The target is a response regulator from Ensifer, possibly a single domain of it.

Target sequence: MFVTEGRSVLVLEDEPIIALDLEELLAEAGFEIVQVFSACADAAAWLEANTPQLGILDPRVRDGFCTSIAQTLLERSVPFIVYSGQAPAPDDETSSVFSKGIFLTKPCRPDILLNAIATETLRTG

Starting nanobody, numbered sequentially along the chain: EVQLVESGGGTVQPGGSLRLSCEVSGTTSDILFVGWDRQAPGKQRELVATIFGEKYTVYADSVKGRFAISRDKDKNTVYLEMNNLKPEDTAVYYCDVVRAGTPKRPLVRSWGQGTQVTVSS

Co-folded model of the target and the binder:
Amino acid sequence: MFVTEGRSVLVLEDEPIIALDLEELLAEAGFEIVQVFSACADAAAWLEANTPQLGILDPRVRDGFCTSIAQTLLERSVPFIVYSGQAPAPDDETSSVFSKGIFLTKPCRPDILLNAIATETLRTG
Amino acid sequence: EVQLVESGGGTVQPGGSLRLSCEVSGTTSDILFVGWDRQAPGKQRELVATIFGEKYTVYADSVKGRFAISRDKDKNTVYLEMNNLKPEDTAVYYCDVVRAGTPKRPLVRSWGQGTQVTVSS
């Protein structure tokens, strides 16, 4: 049975300073619950019992590419932002599943990230 | 459930000002963020301004420096102050709300019925 924690965001990020910055911004923006995972497996386990309202995903973290996390979010109609330090490779798995989210290169200004969130929720809402 | 009531629209001359209001009532505890969209005849609906929490505001490029979004948390009211209005700002303006939903539908966006803003000489 899924439990929705109101105003929750799933964050996939394995750089601790970046994750902290995201937590602070999202909390100040009104997302009361920010679930940060540095590994795909931990995010996958959490998703077995939970569904967030939004995802902010580095496509590649400690245990590799998290294609399955993005696929799960798509299946549940959860919008997500792809938040990456690198452009995705032109011919690998990032071209299909992750292309469904808005791509942002980290770091970016808070207003750019928040505008992407507003834009992505308009598409899926 | 949430109810949205927009007001404050009207006809003004170019260079004029208007203040739109949106009263948000019903269950408000699950609101993620609030904003204003607009739709001109024959055009796609576009984001105008959004406020996240109490301090983060974002704007469409076409209105930056002219429009200001704010909220009164005590009254559950969202405002859009529009200054230096141009004919291109003519549209129906909608208050919108994005709320946390259920596991089957994690996000729910709702709009009011809209308020007309007309900028003409």

All structures and binding outcomes here are predictions from a computational model, not measurements.

The first mutant is Leu107Thr, in CDR3, and it ranks level with the starting nanobody, our baseline. Threonine is smaller and more polar than leucine, yet it lies against the same target residues: Gln53, Pro79 and Thr121. Elsewhere, the binder's Ser29 and Arg109 lose hydrogen bonds while its Phe33 and Val98 gain packing, and these changes may offset each other. The baseline stays.

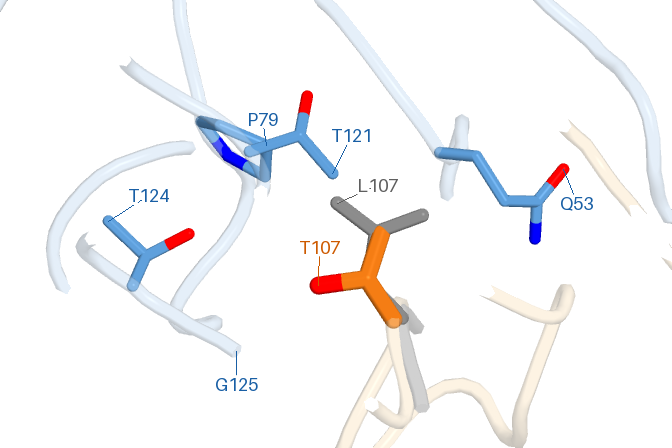
Leu107Thr beside target Gln53, Pro79 and Thr121, with the old side chain gray, the new one orange and target residues blue. Dashes in these pictures mark polar contacts in a single prediction; a bond that most other predictions lack is treated as absent in the text.

Thr50Ala, in CDR2, leaves predicted binding essentially unchanged. Threonine rests on the target's helical Ala118, which alanine hardly reaches. That contact appears dispensable, although a new salt bridge from binder Lys64 to target Asp111 may compensate. The mutation is not kept.

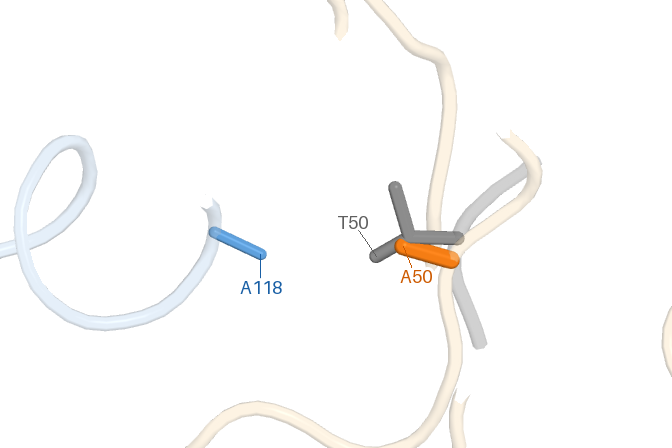
Thr50Ala beside target Ala118.

With Arg109Asp, in CDR3, the nanobody is far less likely to bind, by the model. The arginine hydrogen-bonds to target Thr121 and the backbone of Ala118, and lies along Leu122. The mutant cannot be placed reliably on the target. Aspartate is short, negative and unable to donate those bonds, so it probably suits this helix end poorly. Arginine stays.

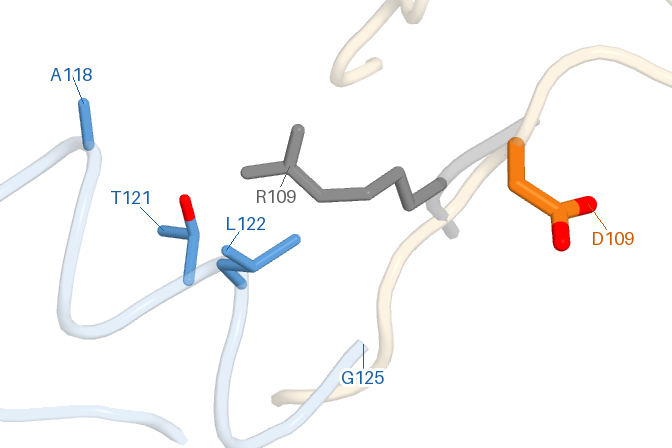
Arg109Asp overlaid on the earlier design's pose, with target Ala118, Thr121 and Leu122.

Ile31Glu, in CDR1, ranks far worse. Isoleucine only grazes the target's Arg7, and one might expect glutamate to pair with that positive charge, but the model finds no convincing arrangement of the complex. The contacts do not explain this; perhaps isoleucine supports the shape of its own loop. It is retained.

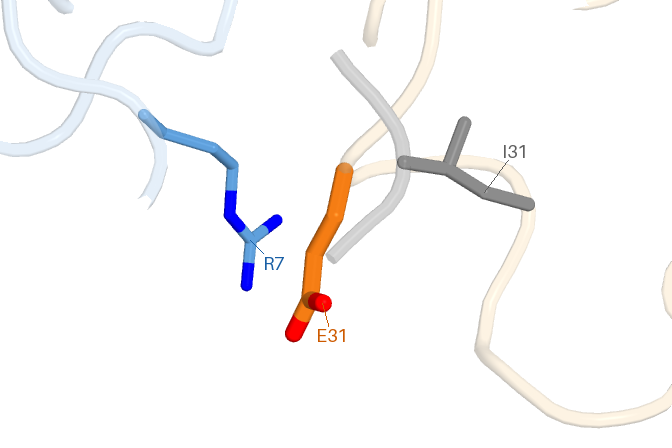
Ile31Glu overlaid on the earlier design's pose, with target Arg7.

Gly53Tyr, in CDR2, is predicted to impair binding. Glycine makes a backbone-to-backbone hydrogen bond with target Ala29. Tyrosine loses it and leans on Ala29 and Gly30 instead. A likely reading is that the two backbones meet most easily when no side chain is in the way, so the baseline keeps glycine.

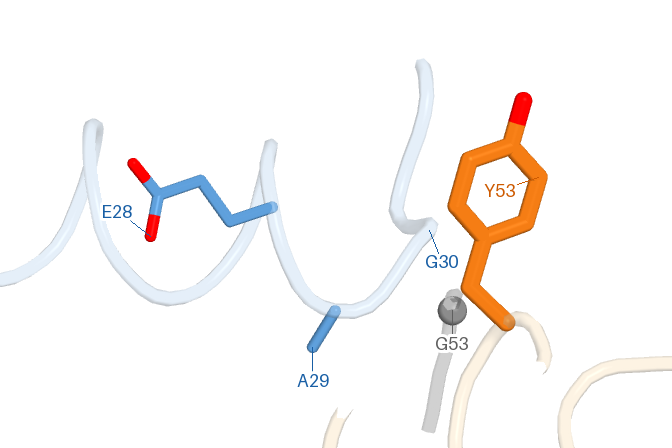
Gly53Tyr near target Glu28, Ala29 and Gly30.

For Leu107Ile, predicted binding is stronger. Isoleucine keeps leucine's contacts with target Gln53, Pro79 and Thr121 and also reaches Gly125, at the end of the target chain. Threonine, likewise branched near the backbone, gave no gain, so the benefit probably needs both this shape and hydrophobic bulk. Binder Arg109 loses its hydrogen bonds to target Ala118 and Thr121, suggesting they are not essential. This mutant becomes the baseline.

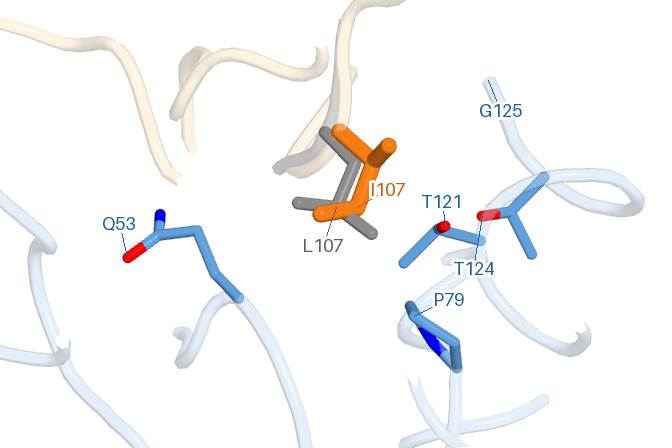
Leu107Ile with target Gln53, Pro79, Thr121 and Gly125.

The next mutant combines Asp30Glu in CDR1, Gly53Leu in CDR2 and Pro103Ser in CDR3, and it ranks far worse. The nanobody shifts on the target. Unlike the aspartate, Glu30 makes steady contact, touching target Gly6 but also nearing the like charge of target Glu32. Leu53 trades the backbone bond for packing on target Arg7, Ala29 and Phe31, while position 103 stays marginal. Losing glycine again is suspicious, but no mutation is isolated, and none is kept.

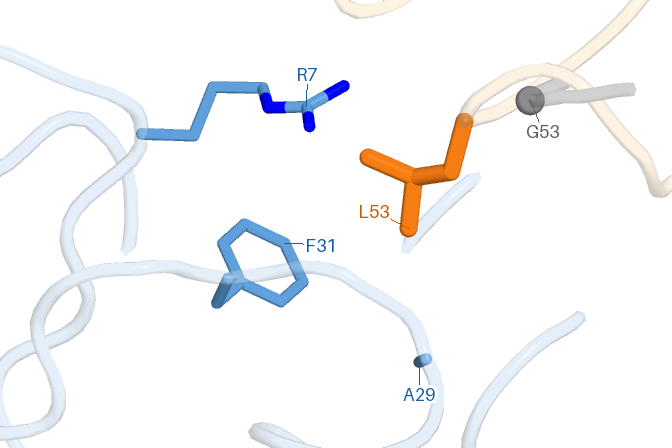
Gly53Leu with target Arg7, Ala29 and Phe31, the old binder overlaid on the new pose.

Tyr56Trp, in CDR2, is predicted to improve binding. Both rings cover target Leu25, Glu28 and Leu114, and both hydrogen-bond to Glu28. Tryptophan gives up target Ala29 and reaches Pro110. Its broader ring plausibly covers this hydrophobic patch between helices better, while its NH can still serve the glutamate. Trp56 joins Ile107 in the baseline.

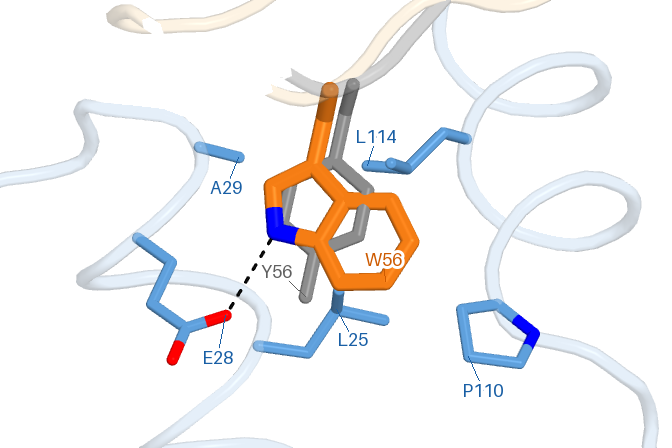
Tyr56Trp among target Leu25, Glu28, Ala29, Pro110 and Leu114.

Predicted binding is weaker when Asp30Arg is combined with the CDR3 mutations Ala100Pro and Arg109Lys. Arg30 forms a new salt bridge with target Glu5, and Pro100 adds target Arg7 to alanine's contact with Gln53. Lys109 holds target Leu122 but lets go of Gly125. The contacts look mostly favorable and do not account for the decline, so the set is dropped with no culprit identified.

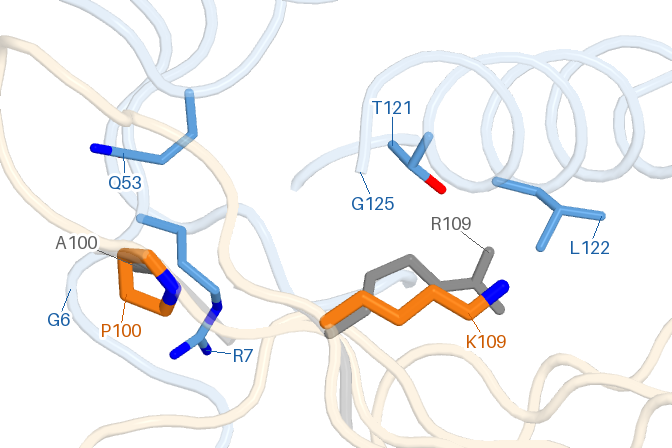
Ala100Pro and Arg109Lys with target Arg7, Gln53, Leu122 and Gly125.

Arg109Lys alone ranks about the same as the baseline. Arginine lies against target Leu122 and Gly125; lysine stays on Leu122 and hydrogen-bonds to the backbone of Leu122 and Thr124. Compare the aspartate: this position seems to need a long, positive side chain, which suits the exposed carbonyls at a helix end, and either basic residue will do. The baseline is unchanged.

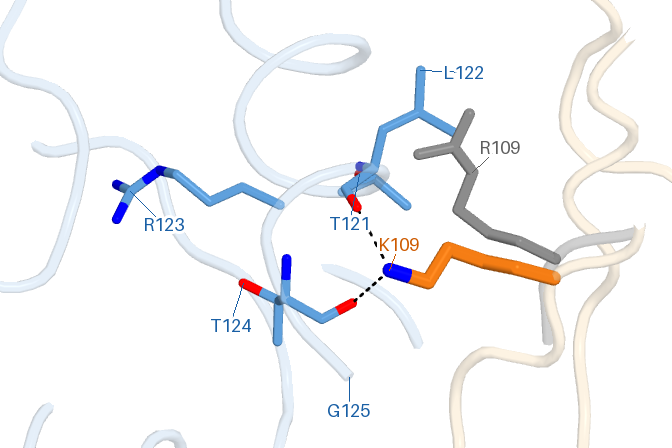
Arg109Lys beside target Leu122, Thr124 and Gly125.

Phe52Ile in CDR2, together with Val98Thr and Pro106Tyr in CDR3, makes binding much less likely, by the model. No dependable complex emerges. In the baseline, Phe52 spans target Ala29, Phe31, Leu114, Ile117 and Ala118, Pro106 sits against target Arg76, Ser77 and Val78, and Val98 just brushes target Thr121. Removing a central aromatic ring could well be costly, but these mutations cannot be separated. All are discarded.

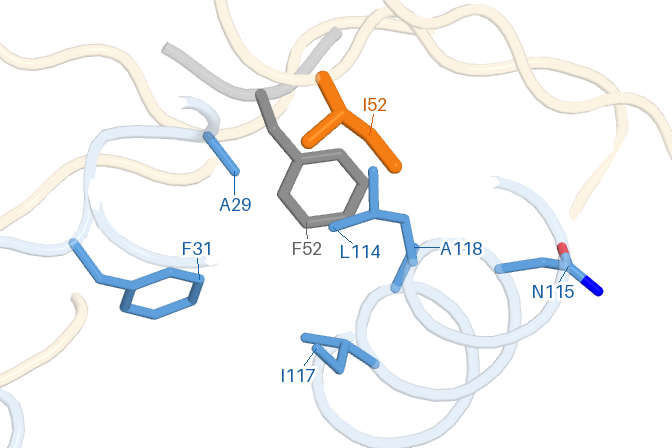
Phe52Ile with target Ala29, Phe31, Leu114, Ile117 and Ala118.

Leu32Met, in CDR1, makes no clear difference to predicted binding. Methionine takes over leucine's contacts with target Arg7, Phe31 and Gln53. The site evidently accepts another uncharged, hydrophobic side chain of similar size, and leucine remains in the baseline.

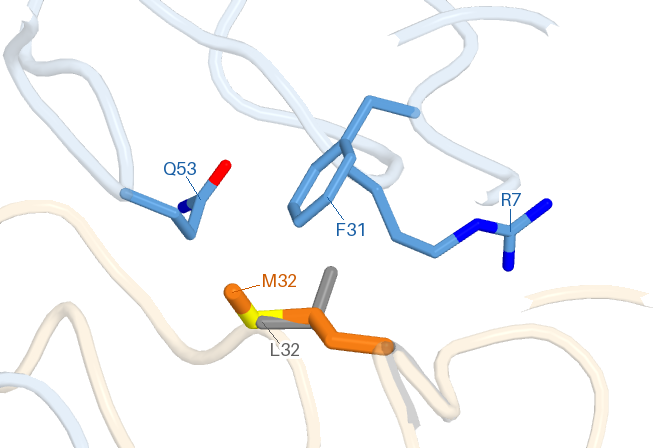
Leu32Met against target Arg7, Phe31 and Gln53.

A mutant carrying Ser29Glu and Phe33Val in CDR1 and Pro106Ile in CDR3 ranks far worse, with no trustworthy placement on the target. Ser29 has only slight contact with target Arg7, but Phe33 covers target Ala118 and Thr121, and Pro106 meets the target's Arg76 to Val78 stretch. As in the Phe52Ile combination, an aromatic ring and the proline disappear together, so either could matter, as could the added charge. The baseline stands.

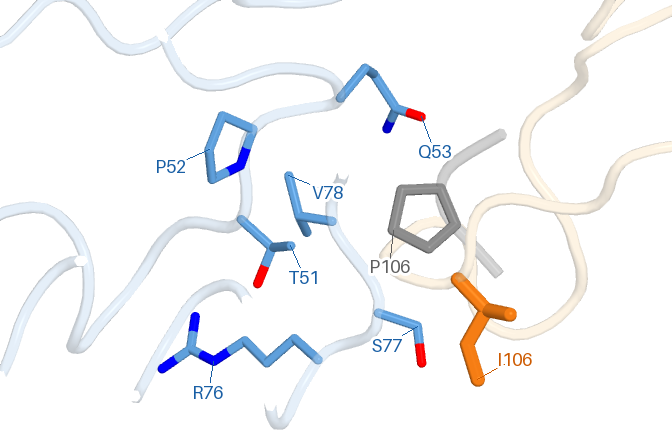
Pro106Ile near target Arg76, Ser77 and Val78.

Leu32Lys is predicted to impair binding severely. Lysine still touches target Phe31 and Gln53, but it puts a positive charge beside target Arg7, where leucine simply packs. Since methionine is also long and flexible and is tolerated, charge is the likely problem. Leucine stays.

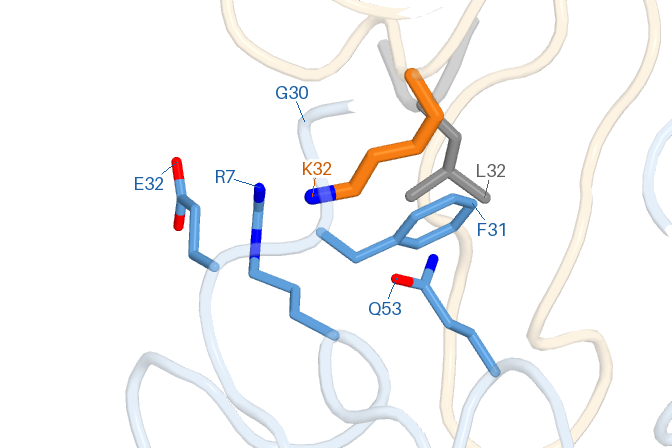
Leu32Lys with target Arg7, Phe31 and Gln53.

With Asp30Arg alone, predicted binding is much weaker. Aspartate has no stable partner on the target, and arginine merely skims target Arg7, without the Glu5 salt bridge seen earlier. The binder's Ile107 and Arg109 both lose target Gly125. These modest changes do not explain so large a drop, and the mutation is not adopted here.

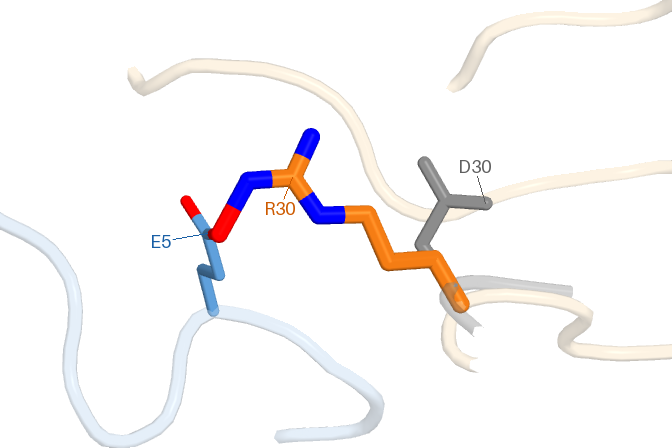
Asp30Arg near target Glu5.

Val34Met, in CDR1, comes next with the reversions Trp56Tyr and Ile107Leu, and the mutant ranks worse. Neither residue at position 34 engages the target consistently. Tyr56 exchanges target Pro110 for Ala29, and Leu107 falls short of target Gly125. Undoing two earlier gains could explain the result, leaving methionine's own effect unknown. The baseline keeps Val34, Trp56 and Ile107.

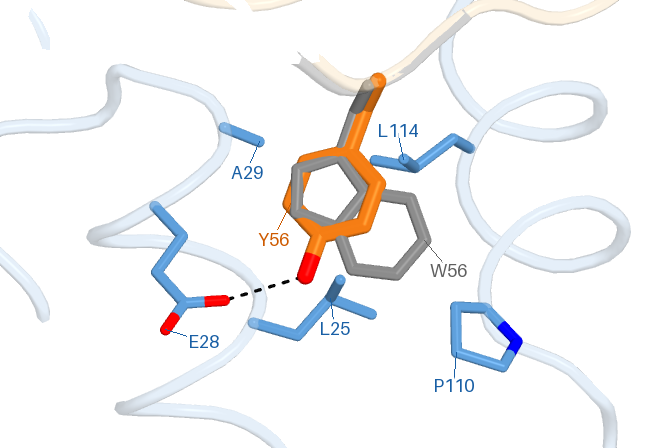
Trp56Tyr among target Leu25, Glu28, Ala29, Pro110 and Leu114.

By the model, Gly101Trp in CDR3 is far less likely to bind. Tryptophan, like glycine, scarcely meets target Gln53, so its bulk adds no real packing. Meanwhile the binder's Leu32, Pro106 and Ile107 lose target Gln53, Ser77 and Gly125, respectively. The loop may need glycine's flexibility or small size, and glycine is retained.

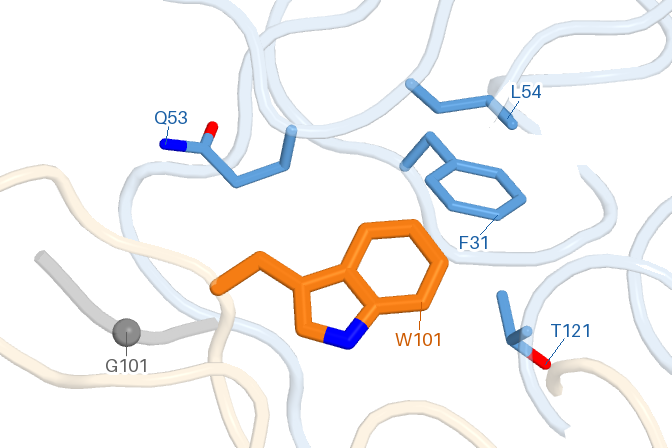
Gly101Trp near target Phe31, Gln53 and Thr121.

Asp30Arg and Arg109Lys, now joined by Asp96Val in CDR3, give stronger predicted binding. Arg30 rests against target Glu5, and Lys109 again bonds to the backbone of target Leu122 and Thr124. Val96, like the aspartate, is only at the fringe of target Leu122, which binder Phe33 now contacts too. Removing a charge near this hydrophobic residue may help, but Asp96Val is never tried alone. Singly, Asp30Arg ranks far worse and Arg109Lys is neutral, so the gain must be assigned to the combination. All three are kept.

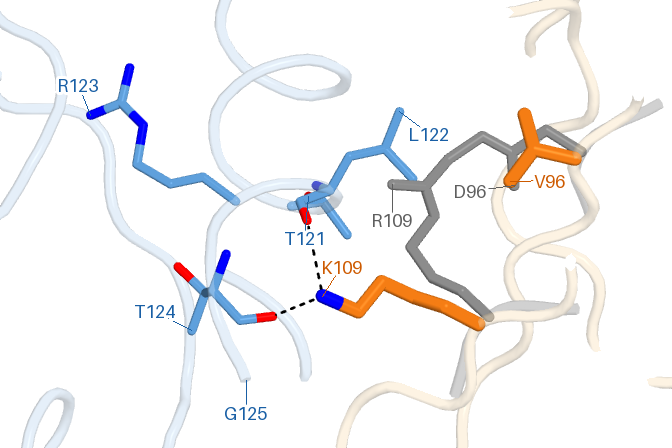
Arg109Lys and Asp96Val with target Thr121, Leu122 and Thr124.

This last mutant is the best design overall. It carries Asp30Arg, Tyr56Trp, Asp96Val, Leu107Ile and Arg109Lys, ranks far better than the starting nanobody, and has a confidently modelled interface.

Final sequence: EVQLVESGGGTVQPGGSLRLSCEVSGTTSRILFVGWDRQAPGKQRELVATIFGEKWTVYADSVKGRFAISRDKDKNTVYLEMNNLKPEDTAVYYCVVVRAGTPKRPIVKSWGQGTQVTVSS

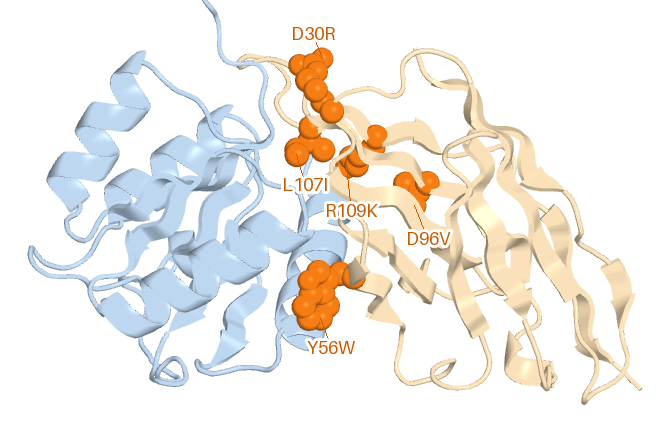
The final complex, with the target pale blue, the binder pale orange and side chains that differ from the start as orange spheres.

For this target, the predictions favor hydrophobic coverage of the helix running from Leu114 to Leu122. The binder supplies it through Phe33 and Phe52, with support from Leu47, Val58 and Trp111, although the two phenylalanines are only ever replaced alongside other mutations. At binder position 56, the preference is for tryptophan, which covers target Leu25, Pro110 and Leu114 while bonding to Glu28. Position 107 does best with isoleucine against target Gln53, Pro79 and Thr121.

Around that core, the predictions favor leucine or methionine at binder position 32, lysine or arginine at 109, and glycine at 53, where the backbone meets target Ala29. They disfavor positive charge at 32 beside target Arg7, acidic residues at 31 and 109, and bulky rings at 53 and 101. Binder Pro106 is safest left alone, and Arg30 is favored only in company with Val96 and Lys109.